Student: The target is a phage gp6-like head-tail connector protein from Moraxellaceae. Its sequence is: MSLVTLEEVKQHLRYDDDSNDTNLKIYIKAAESAVFRYTDEVHHAEPPEEFKLAVLVCVGFYDKYRNAESDAPVNGNFMPQPVQALLFPYRTPTAV

The starting binder is a nanobody with this sequence: QVQLQESGGGLVQAGGSLRLSCAASGFTFSDNYDGWYRQAPGKEREFVAWITLGGVTIYADSVKGRFTISRDNAKNTVYLQMNSLKPEDTAVYYCARLAWDATTSDLYWGQGTQVTVSS

Folding the sequences together gives this model.
Amino acid sequence: MSLVTLEEVKQHLRYDDDSNDTNLKIYIKAAESAVFRYTDEVHHAEPPEEFKLAVLVCVGFYDKYRNAESDAPVNGNFMPQPVQALLFPYRTPTAV
Amino acid sequence: QVQLQESGGGLVQAGGSLRLSCAASGFTFSDNYDGWYRQAPGKEREFVAWITLGGVTIYADSVKGRFTISRDNAKNTVYLQMNSLKPEDTAVYYCARLAWDATTSDLYWGQGTQVTVSS
Repeated sequence: MSLVTLEEVKQHLRYDDDSNDTNLKIYIKAAESAVFRYTDEVHHAEPPEEFKLAVLVCVGFYDKYRNAESDAPVNGNFMPQPVQALLFPYRTPTAV
Repeated sequence: QVQLQESGGGLVQAGGSLRLSCAASGFTFSDNYDGWYRQAPGKEREFVAWITLGGVTIYADSVKGRFTISRDNAKNTVYLQMNSLKPEDTAVYYCARLAWDATTSDLYWGQGTQVTVSS
């Protein structure tokens, strides 16, 4: 299950063509992996809308970081600290 | 020095409307995500809405269809239009900004504005 669509990501990053589609798809998968790994699985069947925000922020960071260094870390191990702070409440297992 | 300042809170009857504003100053980052959270007494702070760098909007399920987030880049101000207000919307509302450049990223919070919805 994908938290975002490629069209949403392109609108977010203001891309108007398909030249970055392959990289953006890689970034989406990496960002979703990072979010789901960071958060408790109790939230994964019906993810809070904040997960969508977290993915969009991470993809933007990967896209910007790639342009600066050409070899962005897209393996799902990196999530900016402010994104971690936003997701911290979802690290706790809960019935609620 | 960066600052977020909320305004527009107050007392309103159920079913009414209110528009909150968040003026940002002192920010030198070009990449800004803006949003609103709220906190009722005795409860944890809860997500309300975000607007992303590129204008994609995201809402909590409890406010979808009633609240609208927008941004005026010329005024460096973010708005939350709140319609069809319910007593459950009573809270202190905080604006938030996630901002970064190539070397720094951080999450900034305003001081909050009280919204009270009477039944």

Where on the target does it sit?

Tutor: On a mostly helical surface, where the target's L53, L56, V57, F61, P82 and L86 offer nonpolar contacts and its Q11, H12, R14, E49, E50 and K64 offer polar ones. Numbering is sequential along each chain, with no antibody scheme. The structures and every statement about binding come from computation rather than measurement.

Student: What happens with I58L+Y59P in the binder's CDR2?

Tutor: I58 lies against the target's E49, K52 and L53, while Y59 only grazes E49. The pair gives a predicted loss, so the start remains the current lead. The variant has no reliable pose to inspect. Proline may distort the strand, or leucine may fit less well, but the two effects cannot be separated.

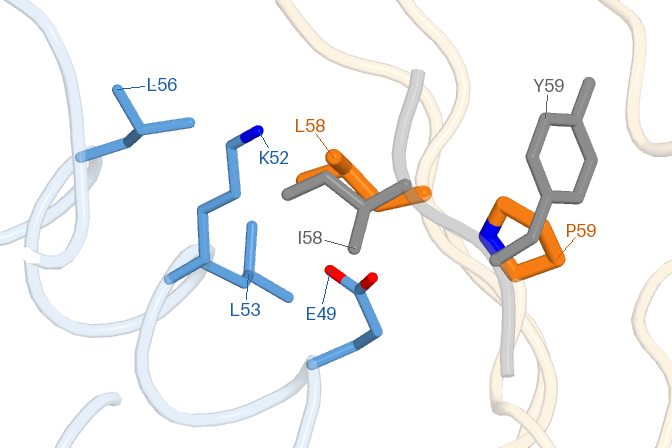
I58L+Y59P near target E49, K52, L53 and L56, with old side chains gray, new ones orange and target residues blue. Only one of the repeated predictions is pictured each time, with dashes for its possible hydrogen bonds; the text goes by what most predictions agree on, which may be fewer bonds.

Student: And L107D in CDR3?

Tutor: L107 rests on the target's L86. The predicted loss is large, and the binder can no longer be placed with confidence. A likely cause is that aspartate, which prefers water, replaces a hydrophobic contact with an unpaired charge.

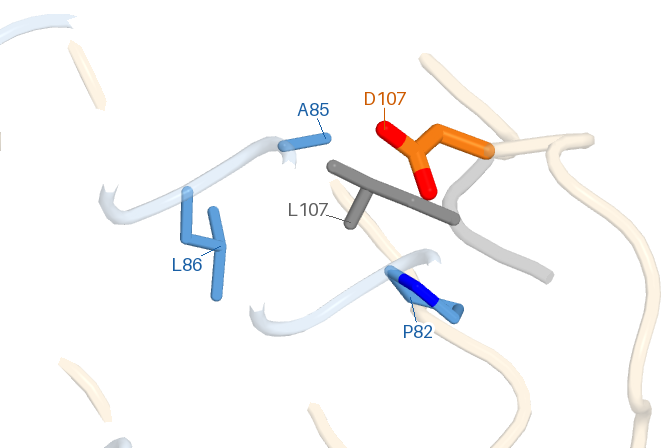
L107D laid onto the earlier design's pose, with target P82, A85 and L86.

Student: What about L53F+G54N in CDR2?

Tutor: The binder's L53 brushes target H12, and G54 makes a backbone-to-backbone hydrogen bond with that histidine. This is a predicted loss, with no trustworthy pose. The turn may need glycine's flexibility or lack room for phenylalanine; either mutation could be responsible.

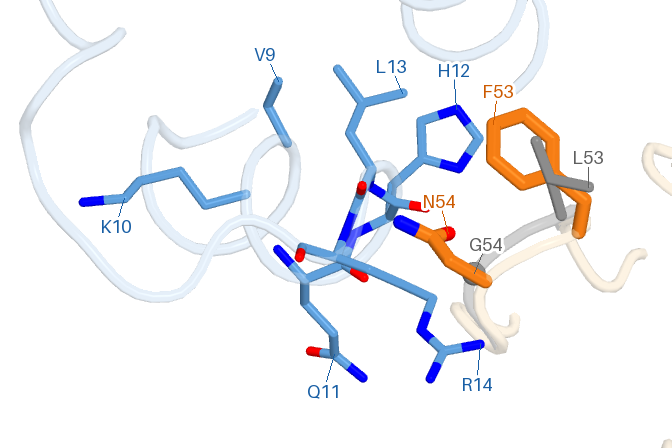
L53F+G54N laid onto the earlier design's pose, with target residues V9 through R14.

Student: How does L98I fare?

Tutor: L98, in CDR3, touches the target's V57, P82 and L86. Isoleucine brings a predicted gain, and this variant becomes the current lead. I98 keeps only the P82 contact, while the binder's L53 gains a backbone hydrogen bond to target R14. Branching nearer the backbone may seat the binder a little differently, since the local packing alone does not explain the gain.

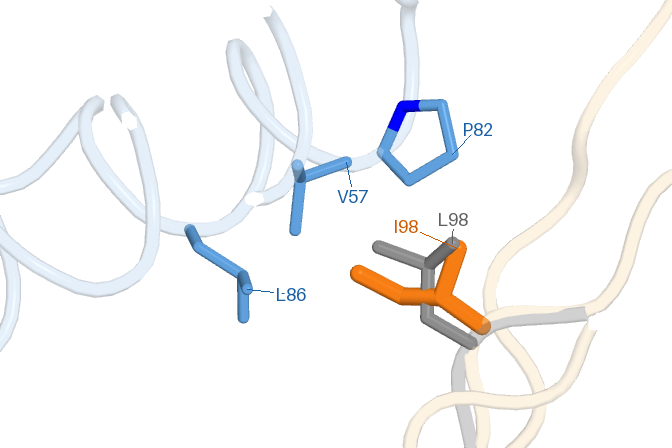
L98I with target V57, P82 and L86.

Student: What does T52Y+G54Q do?

Tutor: In CDR2, T52 both packs against and hydrogen-bonds to target H12, whose backbone also bonds to G54. The result is a predicted loss against the current lead, and the pose is unresolved. Two larger side chains may crowd the loop around H12, though neither is tested alone.

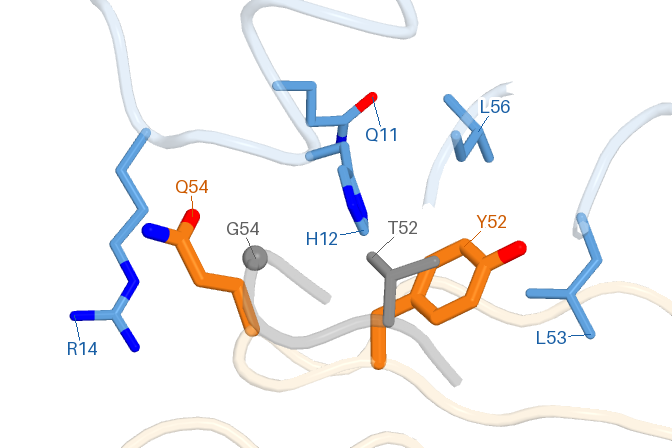
T52Y+G54Q with target Q11, H12, R14, L53 and L56.

Student: And D31G+T103F?

Tutor: D31 in CDR1 forms a salt bridge with target K64, and T103 in CDR3 has no steady partner. The prediction is about unchanged, so the current lead stays. The bridge disappears, while F103 meets the target's Y65 and A68. The new packing may offset the lost charge pair, or both may matter little.

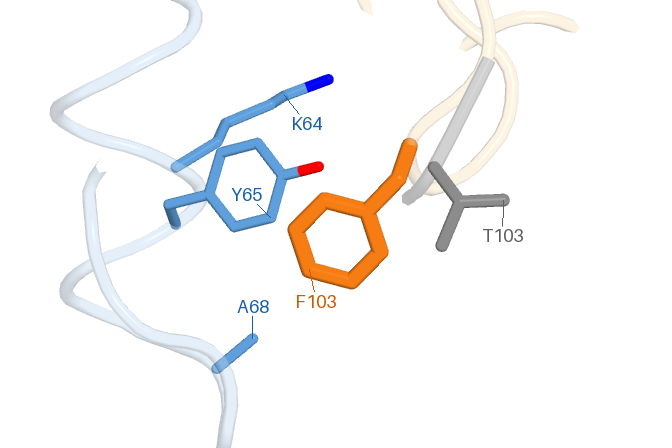
T103F with target K64, Y65 and A68.

Student: What comes of T52L+I98L?

Tutor: This replaces the threonine bonded to target H12 and reverts the isoleucine touching target P82. It comes out roughly level and is not kept. L52 reaches the target's H12, L53 and L56, and L98 touches V57 and P82. The binder's G54 moves its backbone bond from H12 to Q11, and its S30 gains a hydrogen bond to target K64. Meanwhile its L53 loses the bond to R14, and its L107 leaves P82. Since isoleucine is favored at 98 in the earlier comparison, the reversion may cancel a benefit from L52.

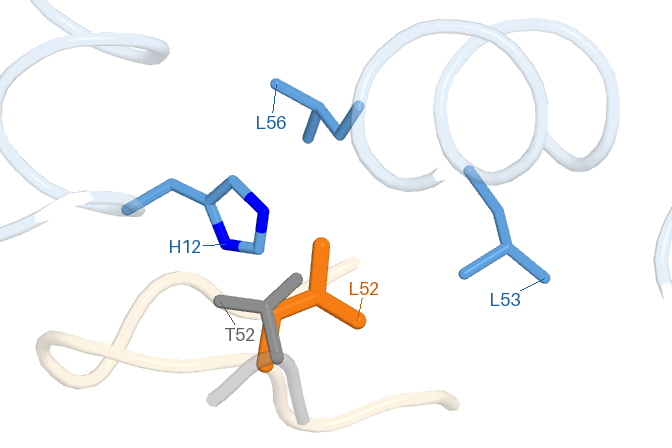
T52L with target H12, L53 and L56.

Student: What about A102F in CDR3?

Tutor: A102 has no lasting contact with the target. There is neither a predicted gain nor a loss, and alanine stays. Phenylalanine finds no steady partner either, so its extra surface probably goes unused.

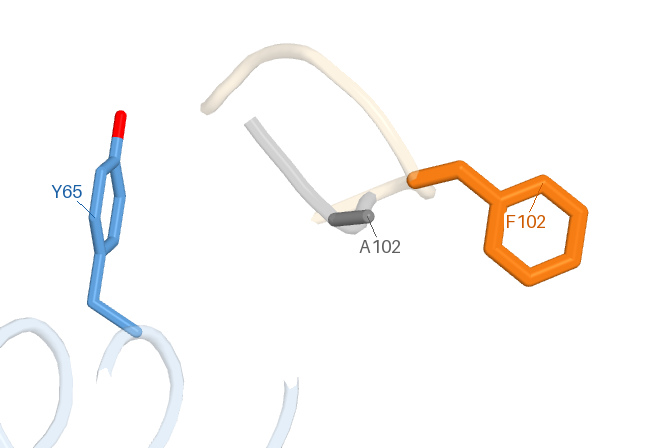
A102F with target Y65.

Student: And W100V+D106Y, in the same loop?

Tutor: W100 lies across the target's V57, F61 and K64, while D106 just reaches P82. Together the mutations yield a predicted gain, and both enter the current lead. V100 only skims K64, Y106 only skims P82, and the binder's V56 picks up target L56. These contacts do not readily explain the result. Shedding bulk or charge may help CDR3 settle, but this variant cannot divide the credit.

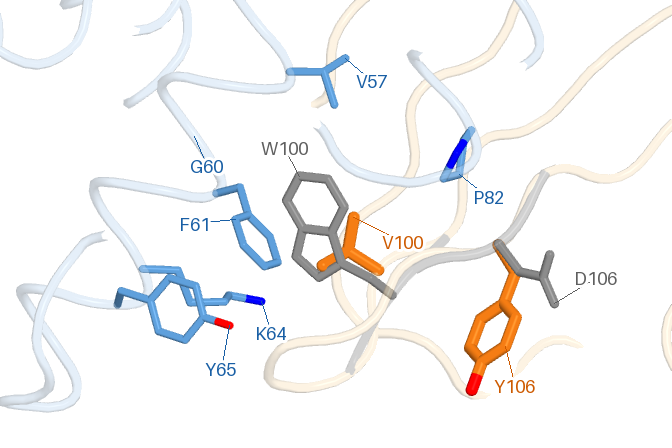
W100V+D106Y with target V57, G60, F61, K64, Y65 and P82.

Student: How does T52L do by itself on this background?

Tutor: T52 again starts out against target H12, hydrogen-bonded to it. This time there is a predicted gain, and L52 is carried forward. It spans the target's H12, L53 and L56. The binder's L53 gains a backbone bond to H12, and G54 switches its own from H12 to Q11. The binder's Y33 loses its hydrogen bond to H12, and V56 loses target L56. Leucine probably suits the two target leucines better than a short, polar threonine does, which fits the idea that I98L masks its benefit in the earlier pair.

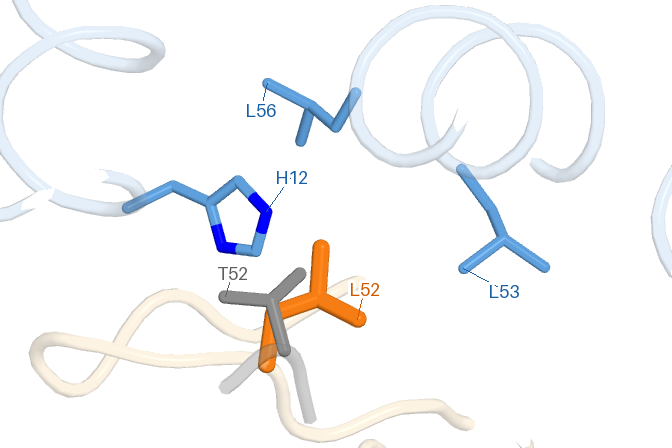
T52L with target H12, L53 and L56.

Student: What does T104S change?

Tutor: T104 in CDR3 makes only glancing contact with target F61. The prediction holds steady, and the mutation is not adopted. Serine touches F61 just as lightly, suggesting that threonine's methyl group contributes little.

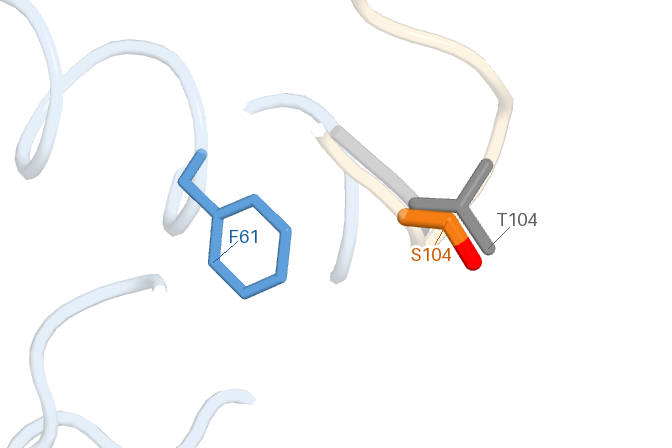
T104S with target F61.

Student: And Y106D?

Tutor: Y106 sits at the fringe of target P82. Restoring aspartate causes a predicted loss, so tyrosine stays. D106 is just as marginal a contact, but packing is lost between binder K64 and target E49, and between binder T103 and target Y65. This isolates a contribution from tyrosine, perhaps through loop positioning or by keeping charge away from a nonpolar patch. Whether W100V helps remains open.

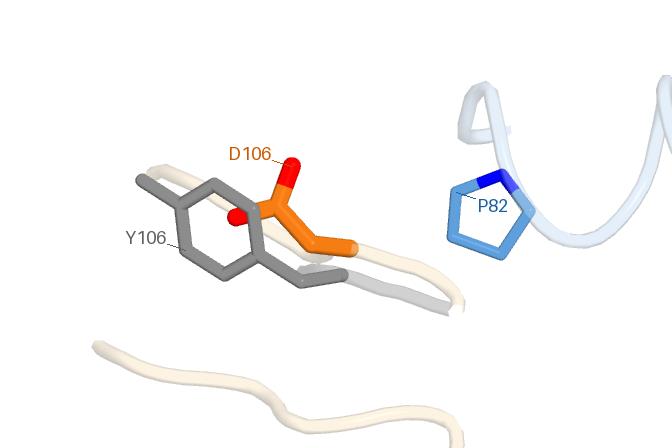
Y106D with target P82.

Student: What happens with W50S in CDR2?

Tutor: W50 presses on the target's L53 and L86. The variant is about even with the current lead, which keeps tryptophan. S50 still touches target L53, and the binder's I98 now reaches target V57 and L86, so a neighbor may compensate for the missing ring.

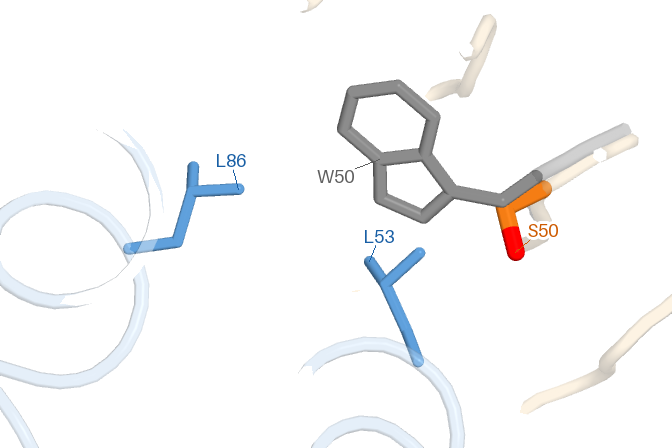
W50S with target L53 and L86.

Student: What about the binder's L53R?

Tutor: That leucine leans on target H12 and bonds to it through the backbone. Arginine produces a predicted loss. It contacts the target's H12 and R14, bringing two positive charges close together. Their repulsion plausibly outweighs a new backbone bond from binder A102 to target K64.

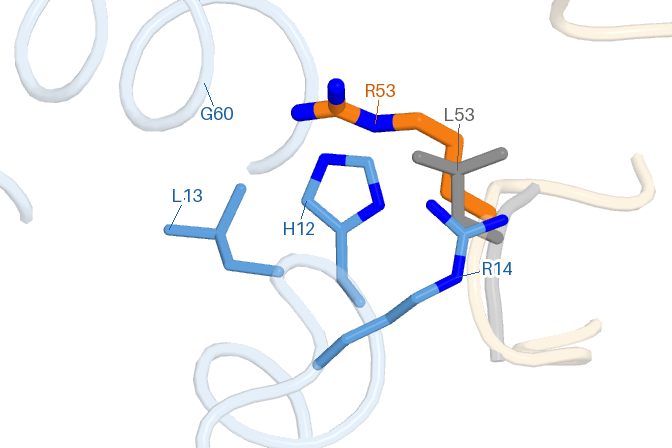
Binder L53R with target H12, L13, R14 and G60.

Student: And D101L in CDR3?

Tutor: D101 makes no consistent target contact. A predicted loss follows, although leucine makes none either. The contacts offer no explanation; aspartate might support the loop's shape or simply suit an exposed position.

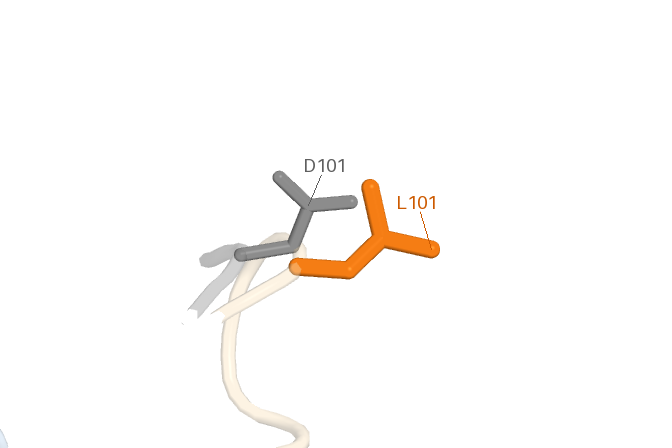
D101L, with no target residue close enough to be drawn.

Student: How does D31P fare?

Tutor: D31 pairs with the positive charge of target K64. Proline leads to a predicted loss and has no stable contact there. Losing the salt bridge may contribute, but glycine also removes it and comes out level alongside T103F, so proline's constraint on the CDR1 backbone may matter too.

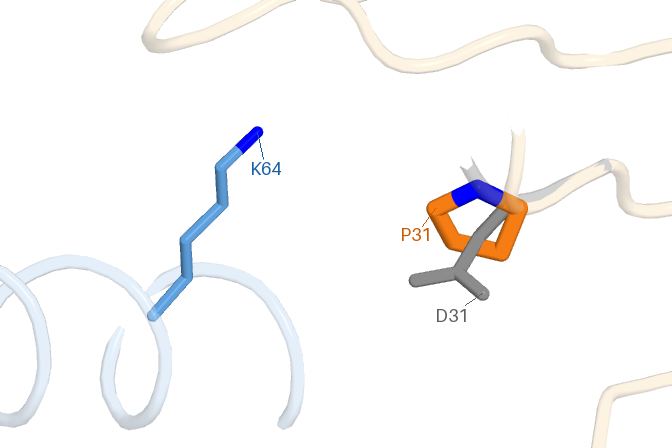
D31P with target K64.

Student: What does T103R do?

Tutor: In the current lead, T103 sits against target Y65. The prediction shows no appreciable change, and threonine is retained. R103 forms a salt bridge with target E69, and binder D31 gains one with target R14. Such pairs may repay little more than the cost of pulling their charges away from water.

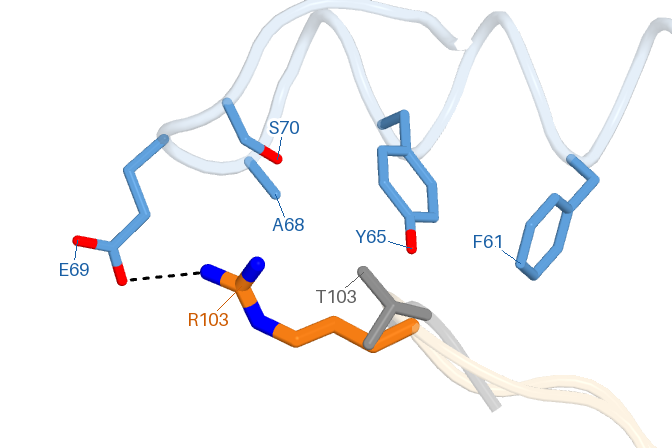
T103R with target F61, Y65, A68, E69 and S70.

Student: Which design is best overall?

Tutor: The one carrying T52L+L98I+W100V+D106Y. It shows a large predicted gain over the start, with moderate confidence in the modelled interface. Its sequence is: QVQLQESGGGLVQAGGSLRLSCAASGFTFSDNYDGWYRQAPGKEREFVAWILLGGVTIYADSVKGRFTISRDNAKNTVYLQMNSLKPEDTAVYYCARIAVDATTSYLYWGQGTQVTVSS

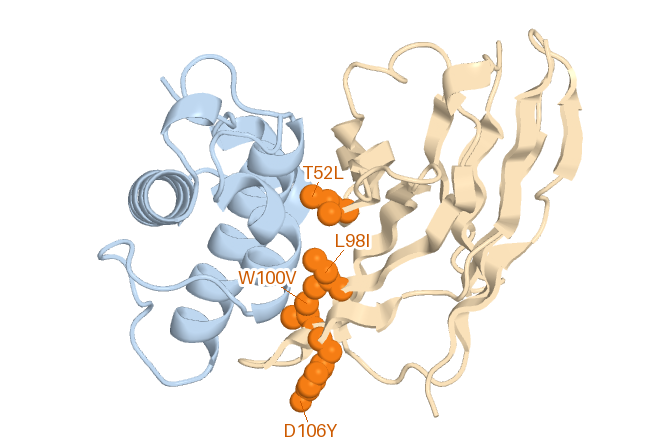
The whole final complex, with the target pale blue, the binder pale orange and side chains that differ from the start as orange spheres.

Student: What does this target want from a binder?

Tutor: The predictions favor aliphatic side chains at its nonpolar patches: leucine at binder position 52 against target H12, L53 and L56, isoleucine at 98 against P82, and leucine at 107 against P82 and L86. They also favor tyrosine over aspartate at 106, and keeping the binder's L53 and G54, whose backbones bond to target H12 and Q11.

Around these, the modelled binder uses Y33 on target H12 and V57, I58 on E49, K52 and L53, and the framework aromatics Y37, F47 and W109 around E50 and L86. Salt bridges join binder D31 to target K64 and binder K64 to target E49. Most of these supporting positions are not tested individually.

The predictions argue most strongly against aspartate at binder position 107. They also disfavor arginine at 53 beside target R14, proline at 31, leucine at 101, and the paired mutations that put proline into CDR2 or replace its G54 while enlarging a neighbor. Tryptophan appears dispensable at 50 and 100, and the variants at 102, 103 and 104 bring no predicted gain, even where they add contacts.